The starting design is a 65-residue helical minibinder, and its target is a DUF3841 domain-containing protein from Pseudonocardiaceae.

Target sequence: MLLWSFQPLARIAELRRTRELVGSWEHVPASSGEAILGAYRAMVAAMERAGVPTHGRPPVWAWGGARGVTLEDAHSLVGEPLWAGWATVEFTAPAELVLATDYGAWNDDLAARFTGAAPHPPPWDVPTPIGEELVQVCLPVLRAEWVREVRPLPRSAREVSDWSARV

Starting design: SKKMKIAFEKMTNDFVYNMDELLSKGGPEAYLEFLREELRRQGFSEEEVDELISGFVERFKQFLL

Co-folded model of the target and the binder:
């Protein structure tokens, strides 16, 4: 399954050195409190229910979709941190390790938890078909042997000449 | 539109993960003006910007008012 992950260059250096990239609970903001941790634990539980072993770590986030990713997509999905030295990791993973999720429903659940509303129960963890458009996916690991290409992203918006370029 | 849906999802995600930092640079009003400027730069019309901002404020009003 062909996928794209946006990662800081330091994480890519770690991937090359250790031969794998895994999620870290230290990257979940403490200032966001138990609400965001609760959502992440729910995603880990969903991965386990789908037969994807997590080993007690949060997911590695990636994107699928036959059209691939553009710089506009990367900026829309990562935001301003993108300019701090990031790259796109294009890779092929075993389909049995991938849980495709509804990104809109995920953000609605995050927002409900964050605002103290009752969690909305649309099943964001039900496998979403991967077609032409971007779909959010979760993996337990990104292995170095899966990597097809690493493409550095611009360091500022001023460096962008074509937002529709594939990255 | 799909473009508006993606933008709203990004605005939600950014805010949930980074609220304290995003509001630290002048409070809610400064942040909402920053969002309007970013949405205009992305090519949204004033009507689309107003719709996105209105929905965002309604969702997060307990932190923005």
């Amino acid at each position: 399954m062909l996928l794209w992950s946006f990662q800081p260059l330091a994480r890519i250096a770690e991937l090359r050195r250790t031969r794998e990239l895994v999620g870290s609970w230290e990257h979940v903001p403490a200032s966001s409190g138990e609400a965001i941790l609760g959502a992440y634990r729910a995603m880990v539980a969903a991965m386990e229910r789908a037969g994807v072993p997590t080993h007690g770590r949060p997911p590695v986030w990636a994107w699928g979709g036959a059209r691939g990713v553009t710089l506009e997509d990367a900026h829309s999905l990562v935001g301003e941190p993108l300019w701090a030295g990031w790259a796109t990791v294009e890779f092929t993973a075993p389909a049995e390790l991938v849980l495709a999720t509804d990104y809109g429903a995920w953000n609605d659940d995050l927002a409900a938890r964050f605002t103290g509303a009752a969690p909305h129960p649309p099943p964001w963890d039900v496998p979403t078909p991967i077609g032409e458009e971007l779909v959010q996916v979760c993996l337990p690991v990104l292995r170095a042997e899966w990597v097809r290409e690493v493409r550095p992203l611009p360091r500022s918006a001023r460096e962008v000449s074509d937002w529709s370029a594939r990255v | 539109s799909k473009k508006m849906k993606i933008a709203f999802e990004k605005m939600t995600n950014d805010f949930v993960y980074n609220m304290d930092e995003l509001l630290s640079k002048g409070g809610p009003e400064a942040y909402l003006e920053f969002l309007r400027e970013e949405l205009r730069r992305q090519g949204f019309s004033e009507e689309e910007v107003d719709e996105l901002i209105s929905g965002f404020v309604e969702r997060f009003k307990q932190f923005l008012l």

The binder holds on mainly through helices 1 and 3. Along helix 1, E9, T12 and N13 meet target residues Y103, G104 and N107, while Y17 rests against the target's I36 and Y40. Binder residues F15, V16 and M19 join F60 and F63 from helix 3 in a hydrophobic cluster around target F114. Nearby, binder R59 forms a salt bridge with target D108.

All structures and binding effects here come from computation, not experiment. Each step mutates the best binder so far, called the reference, and is compared with it.

## Step 1: D14E

What happens when D14E lengthens an acidic side chain on helix 1?

Result: The variant ranks far worse. D14 only grazes target V78, yet with glutamate there the binder has no reliable modelled pose. So faint a contact does not explain so large a drop.

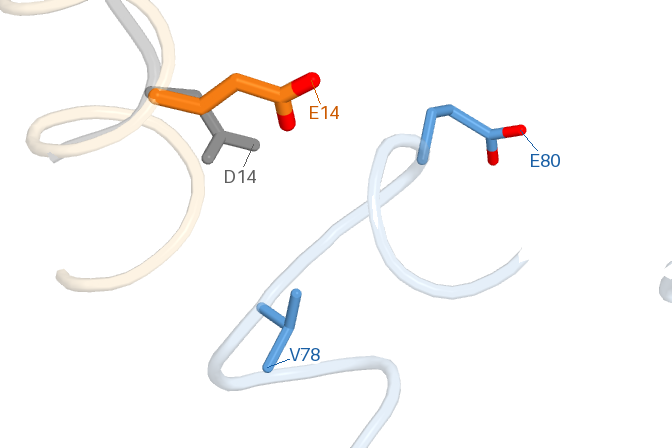
D14E overlaid on the reference pose near target V78 and E80, with the old side chain gray, the new one orange and target residues blue. Only one of the repeated predictions is pictured each time, with dashes for its possible hydrogen bonds; the text follows the consensus of the predictions, so the two can differ.

## Step 2: Y17W

How does a larger aromatic ring fare on helix 1, with Y17W?

Result: It ranks better and becomes the reference. Tyrosine lies against target I36 and Y40 and hydrogen-bonds to Y40. Tryptophan gives up that bond but keeps both neighbors and reaches target P29. Broader nonpolar contact probably outweighs the lost bond. Elsewhere, binder K10 leaves target S76.

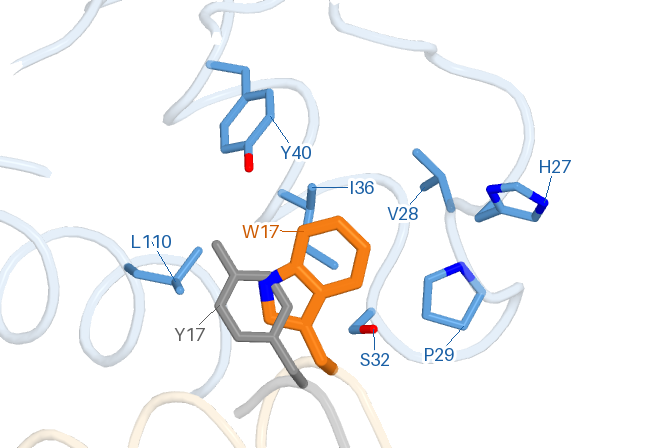
Y17W among target P29, I36 and Y40.

## Step 3: F63A

What does trimming helix 3 with F63A do?

Result: The design ranks far worse. F63 leans on target F114, whereas alanine makes no lasting contact. Binder Q62 also loses its hold on target T115, and binder E9 parts from target N107. The ring may help seat this end of the helix.

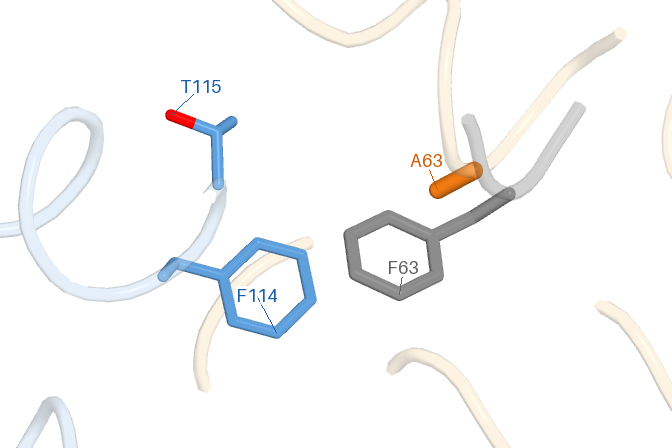
F63A beside target F114 and T115.

## Step 4: E9K and K10N

What if E9K reverses one charge on helix 1 while K10N removes the next?

Result: Together they rank far worse. In the reference, E9 touches target Y103, G104 and N107, and K10 lies along target L77 and V78, hydrogen-bonding to the V78 backbone. The double mutant cannot be placed with confidence, and neither mutation can be blamed alone.

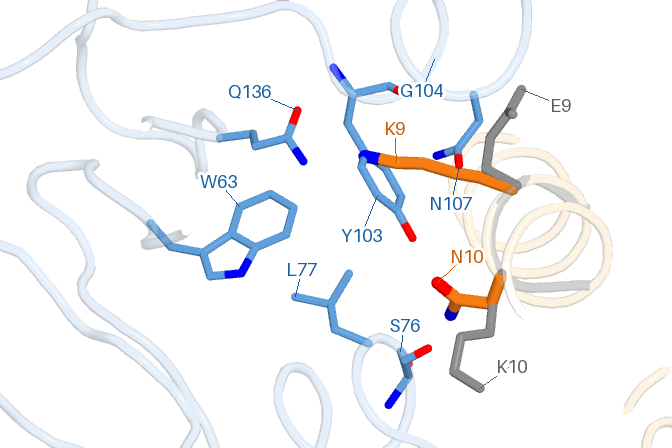
E9K and K10N overlaid on the reference pose near target L77, Y103, G104 and N107.

## Step 5: E9N

How does a short, neutral amide do here, with E9N alone?

Result: This ranks better, and N9 joins the reference. Asparagine stays against target Y103 and N107 and lets go of G104. No new contact accounts for the gain, though removing a negative charge near target D108 may help.

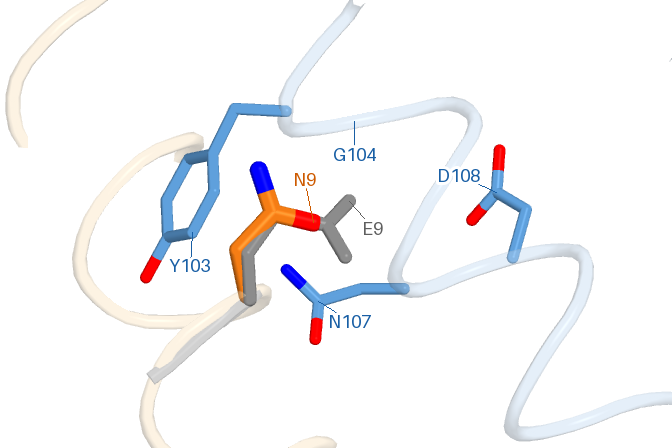
E9N near target Y103, G104, N107 and D108.

## Step 6: F60P

What follows when F60P puts proline into helix 3?

Result: The ranking is far worse. F60 covers target A111, F114 and T115, and the proline variant finds no dependable pose. Proline removes the aromatic ring and lacks the backbone NH that a helix uses for hydrogen bonding, so both packing and fold may suffer.

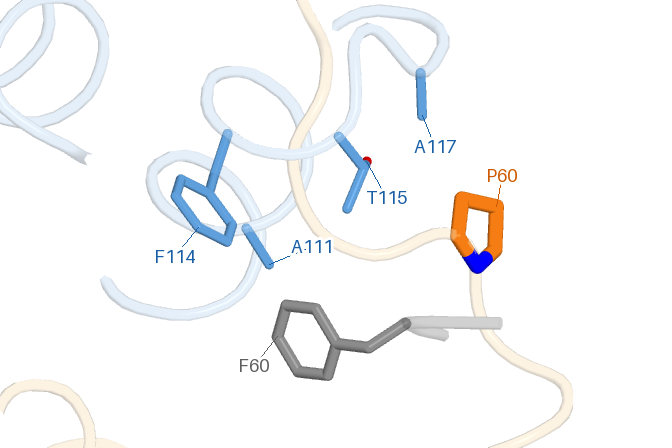
F60P overlaid on the reference pose by target A111, F114 and T115.

## Step 7: T12M

Does it matter if T12M gives helix 1 a longer, nonpolar side chain?

Result: The mutant ranks worse. Threonine and methionine both sit against target N107, so the contacts offer no clear cause. Methionine may be a poorer match for this polar spot.

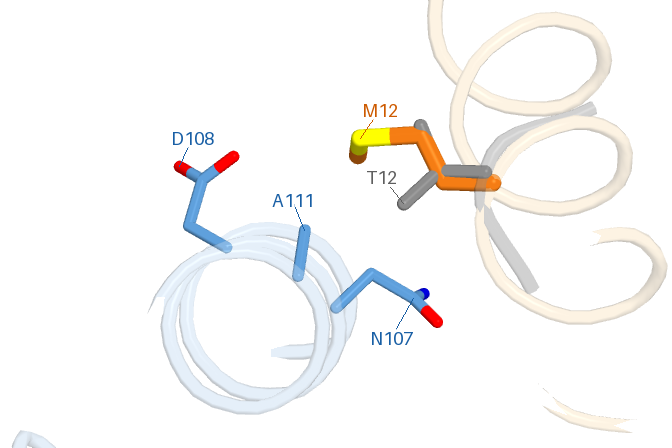
T12M near target N107, D108 and A111.

## Step 8: V16Y

What comes of adding an aromatic ring to helix 1 through V16Y?

Result: It ranks far worse. V16 nestles among target I36, L110 and F114, with its backbone hydrogen-bonded to target S32. With tyrosine the pose becomes uncertain, suggesting that this hydrophobic space favors a compact, nonpolar occupant.

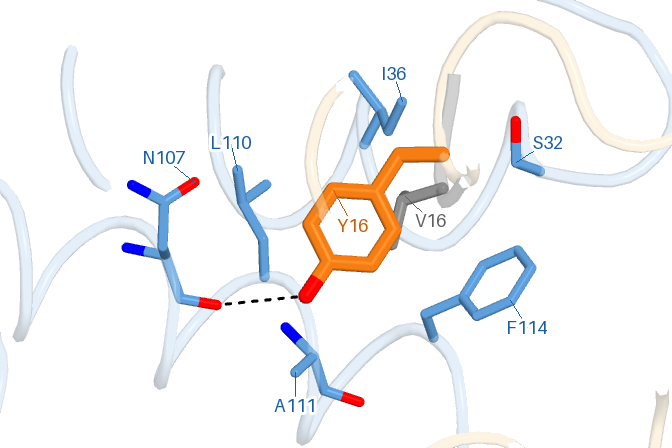
V16Y among target S32, I36, L110 and F114.

## Step 9: K3R and E38Y

How do K3R on helix 1 and E38Y on helix 2 perform together?

Result: The pair ranks better, and both are carried forward. K3 has no stable partner, but R3 forms a salt bridge with target E72. E38 sits near the similarly charged target E80, whereas Y38 rests on target G79 and E80. Binder Q42 also gains a hydrogen bond to target H75. Added attraction and relieved repulsion are both plausible causes, and this step cannot separate them.

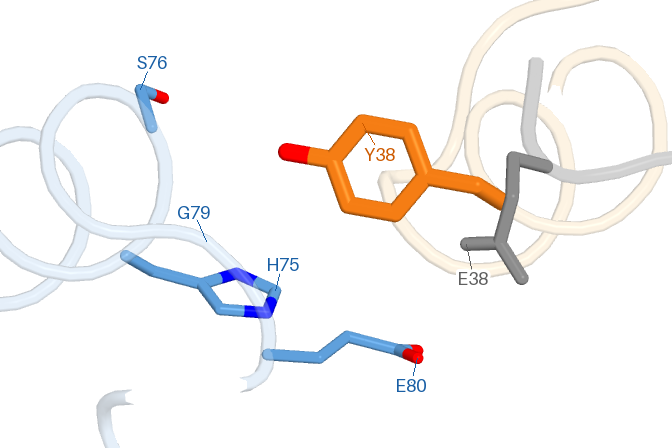
E38Y beside target H75, G79 and E80.

## Step 10: F63V

What about a branched hydrophobic residue on helix 3, with F63V?

Result: Valine ranks worse than the reference. It only brushes target F114, where phenylalanine makes solid contact. Taken with F63A, this suggests that the position needs reach as well as hydrophobicity.

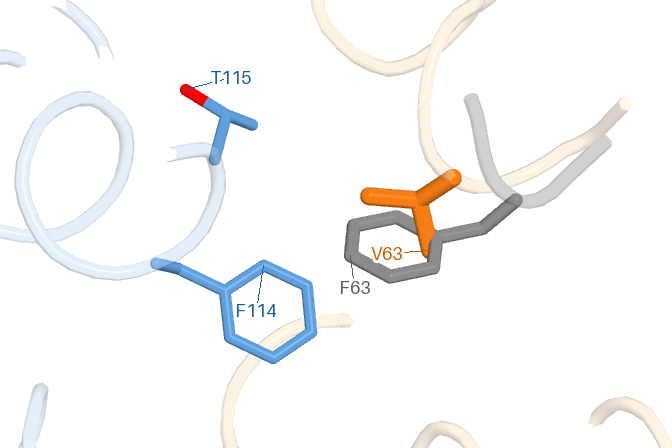
F63V beside target F114 and T115.

## Step 11: N13Q

Does lengthening an amide on helix 1 with N13Q change things?

Result: The two rank about the same, so N13 stays. Its hydrogen bond to target N107 gives way to glancing contacts with target Y103 and N107. That particular bond appears dispensable.

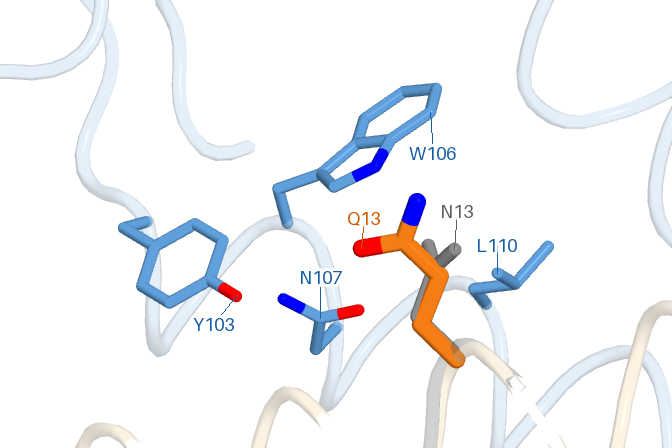
N13Q near target Y103 and N107.

## Step 12: V16E

How does helix 1 respond to the charge brought by V16E?

Result: This variant ranks far worse. Valine's fit against target I36, L110 and F114 is replaced by no trustworthy pose at all. Burying a carboxylate among nonpolar groups is costly, so the likely preference is again for something compact and hydrophobic.

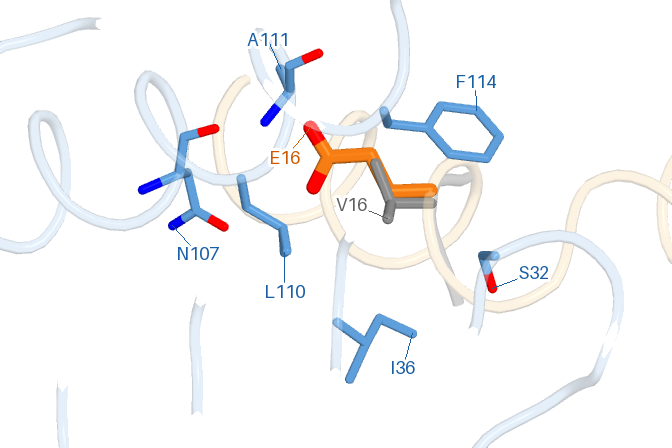
V16E overlaid on the reference pose among target I36, L110 and F114.

## Step 13: R59Q

What happens when R59Q neutralizes a charge on helix 3?

Result: Glutamine ranks far worse. It keeps arginine's contact with target A111 but loses the salt bridge to target D108, which points to that charge pair as an important part of the predicted binding.

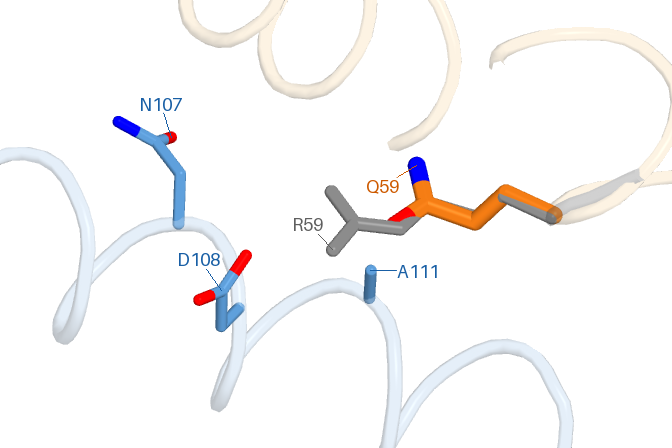
R59Q beside target D108 and A111.

## Step 14: V16M and W17L

How do the neighboring hydrophobic swaps V16M and W17L fare on helix 1?

Result: The combination ranks far worse. M16 keeps the backbone bond to target S32 and still meets L110 and F114, but trades I36 for A111. L17 keeps target P29 and I36 and adds a backbone bond to S31, but loses Y40. Binder T12 and F60 also part from target N107 and A111, respectively. Shape seems to matter here, though either mutation could be responsible.

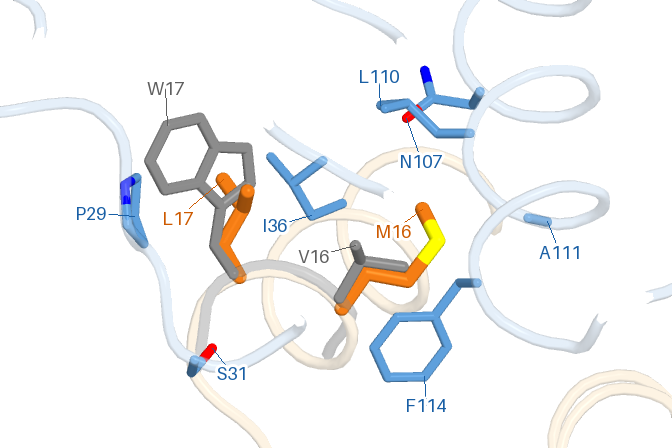
V16M and W17L among target P29, S31, I36, L110, A111 and F114.

## Step 15: R41Y

What does another tyrosine on helix 2 do, with R41Y?

Result: It ranks worse. R41 forms a salt bridge with target E80, while tyrosine merely skims target H75 and A157. Binder Y38 also slips off target G79. The ring apparently cannot make up for the lost charge pair.

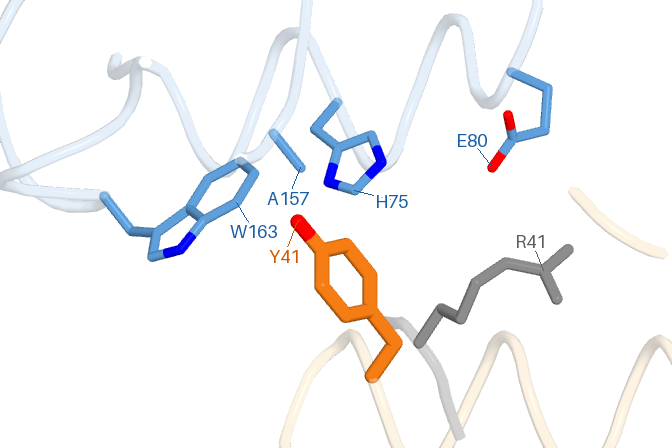
R41Y near target H75, E80 and A157.

## Step 16: N9F

What if N9F exchanges an amide on helix 1 for a ring?

Result: Phenylalanine ranks worse. It retains target Y103 and N107 and adds G104, while binder N13 loses its hydrogen bond to N107. N13Q sheds that bond without a clear penalty, so a poor fit for the bulky ring may be the better explanation.

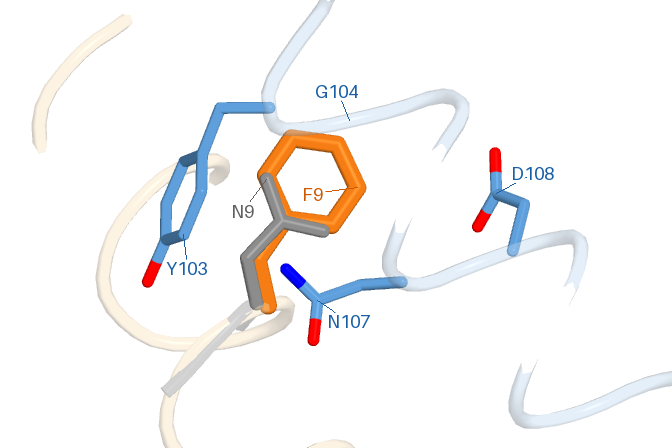
N9F near target Y103, G104 and N107.

## Step 17: K2Y

How does K2Y play out at the start of helix 1?

Result: The ranking is essentially unchanged, and K2 stays. A salt bridge with target E133 is exchanged for light contact with target R67 and L134, suggesting that this bridge contributes little.

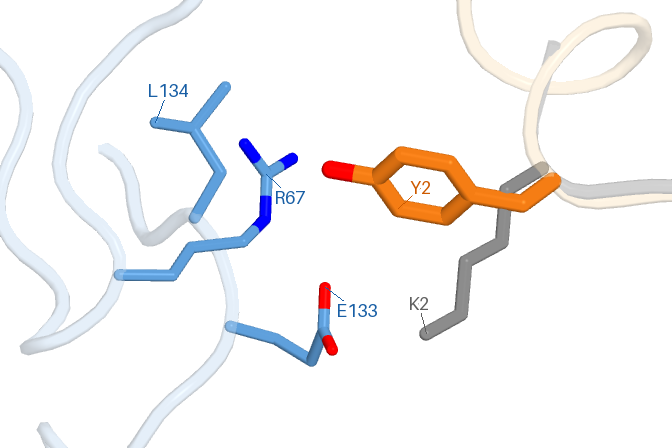
K2Y near target R67, E133 and L134.

## Step 18: Q62F

What is the effect of Q62F near the end of helix 3?

Result: It ranks roughly level with the reference, which keeps Q62. Glutamine touches target T115 and hydrogen-bonds to its backbone. Phenylalanine finds no consistent partner, but binder F63 gains contact with T115, perhaps compensating.

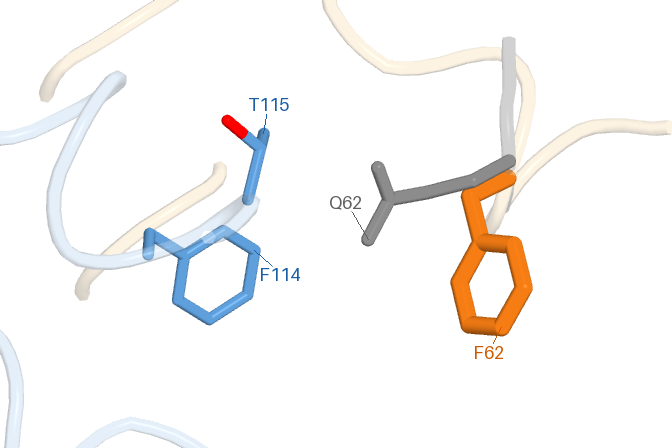
Q62F beside target F114 and T115.

## Step 19: Y38A

What happens when Y38A removes a ring from helix 2?

Result: Alanine ranks about the same, so Y38 remains. Packing against target G79 and E80 shrinks to a slight touch on E80, and binder Q42 loses its bond to target H75. The gain in step 9 therefore probably owes more to R3, to removing E38's charge, or to both than to the ring.

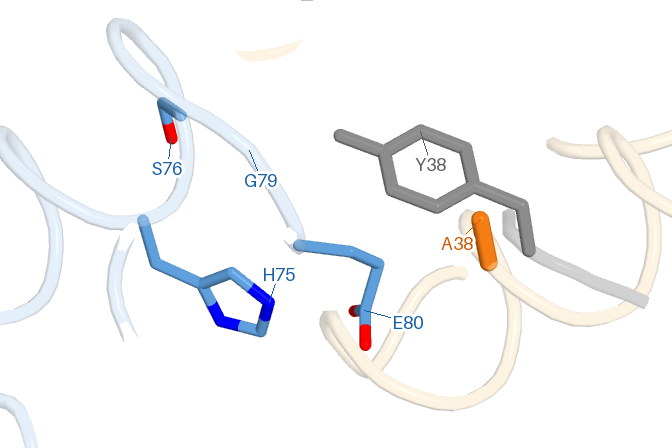
Y38A beside target H75, G79 and E80.

## What this target wants

The best design carries K3R, E9N, Y17W and E38Y. It ranks far better than the start and has a confidently predicted interface.

Final design: SKRMKIAFNKMTNDFVWNMDELLSKGGPEAYLEFLREYLRRQGFSEEEVDELISGFVERFKQFLL

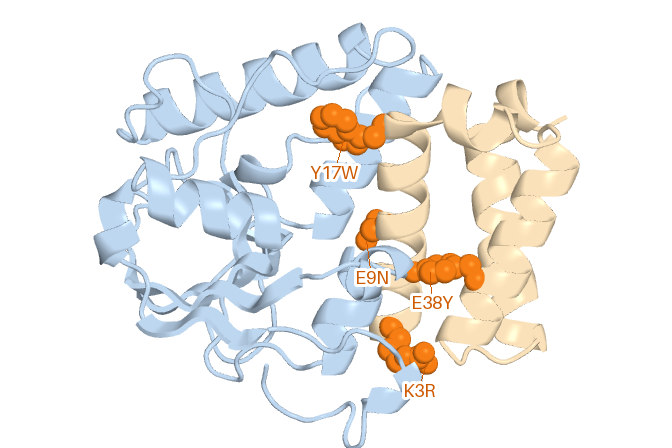
The final complex, with the target pale blue, the binder pale orange and side chains that differ from the start as orange spheres.

The predictions favor a closely fitted hydrophobic center built from helices 1 and 3. That means a compact valine at binder position 16 against target I36, L110 and F114, and a broad tryptophan at 17 against target P29, I36 and Y40. Phenylalanines at binder positions 60 and 63 cover target F114, although position 60 is tested only against proline.

Around that center, they favor a small, neutral amide at binder position 9, threonine over methionine at 12, and positive charges facing the target's acids. Binder R59 with target D108 is the clearest case, followed by binder R41 with target E80 and possibly binder R3 with target E72. Binder positions 2, 13, 38 and 62 tolerate some change.

The changes they disfavor in the binder are bulk or charge at 16, a ring at 9, smaller residues at 63, proline at 60 and loss of the arginines at 41 and 59. An acid at 38 may also be best avoided, and D14 is worth keeping even though its contacts do not show why.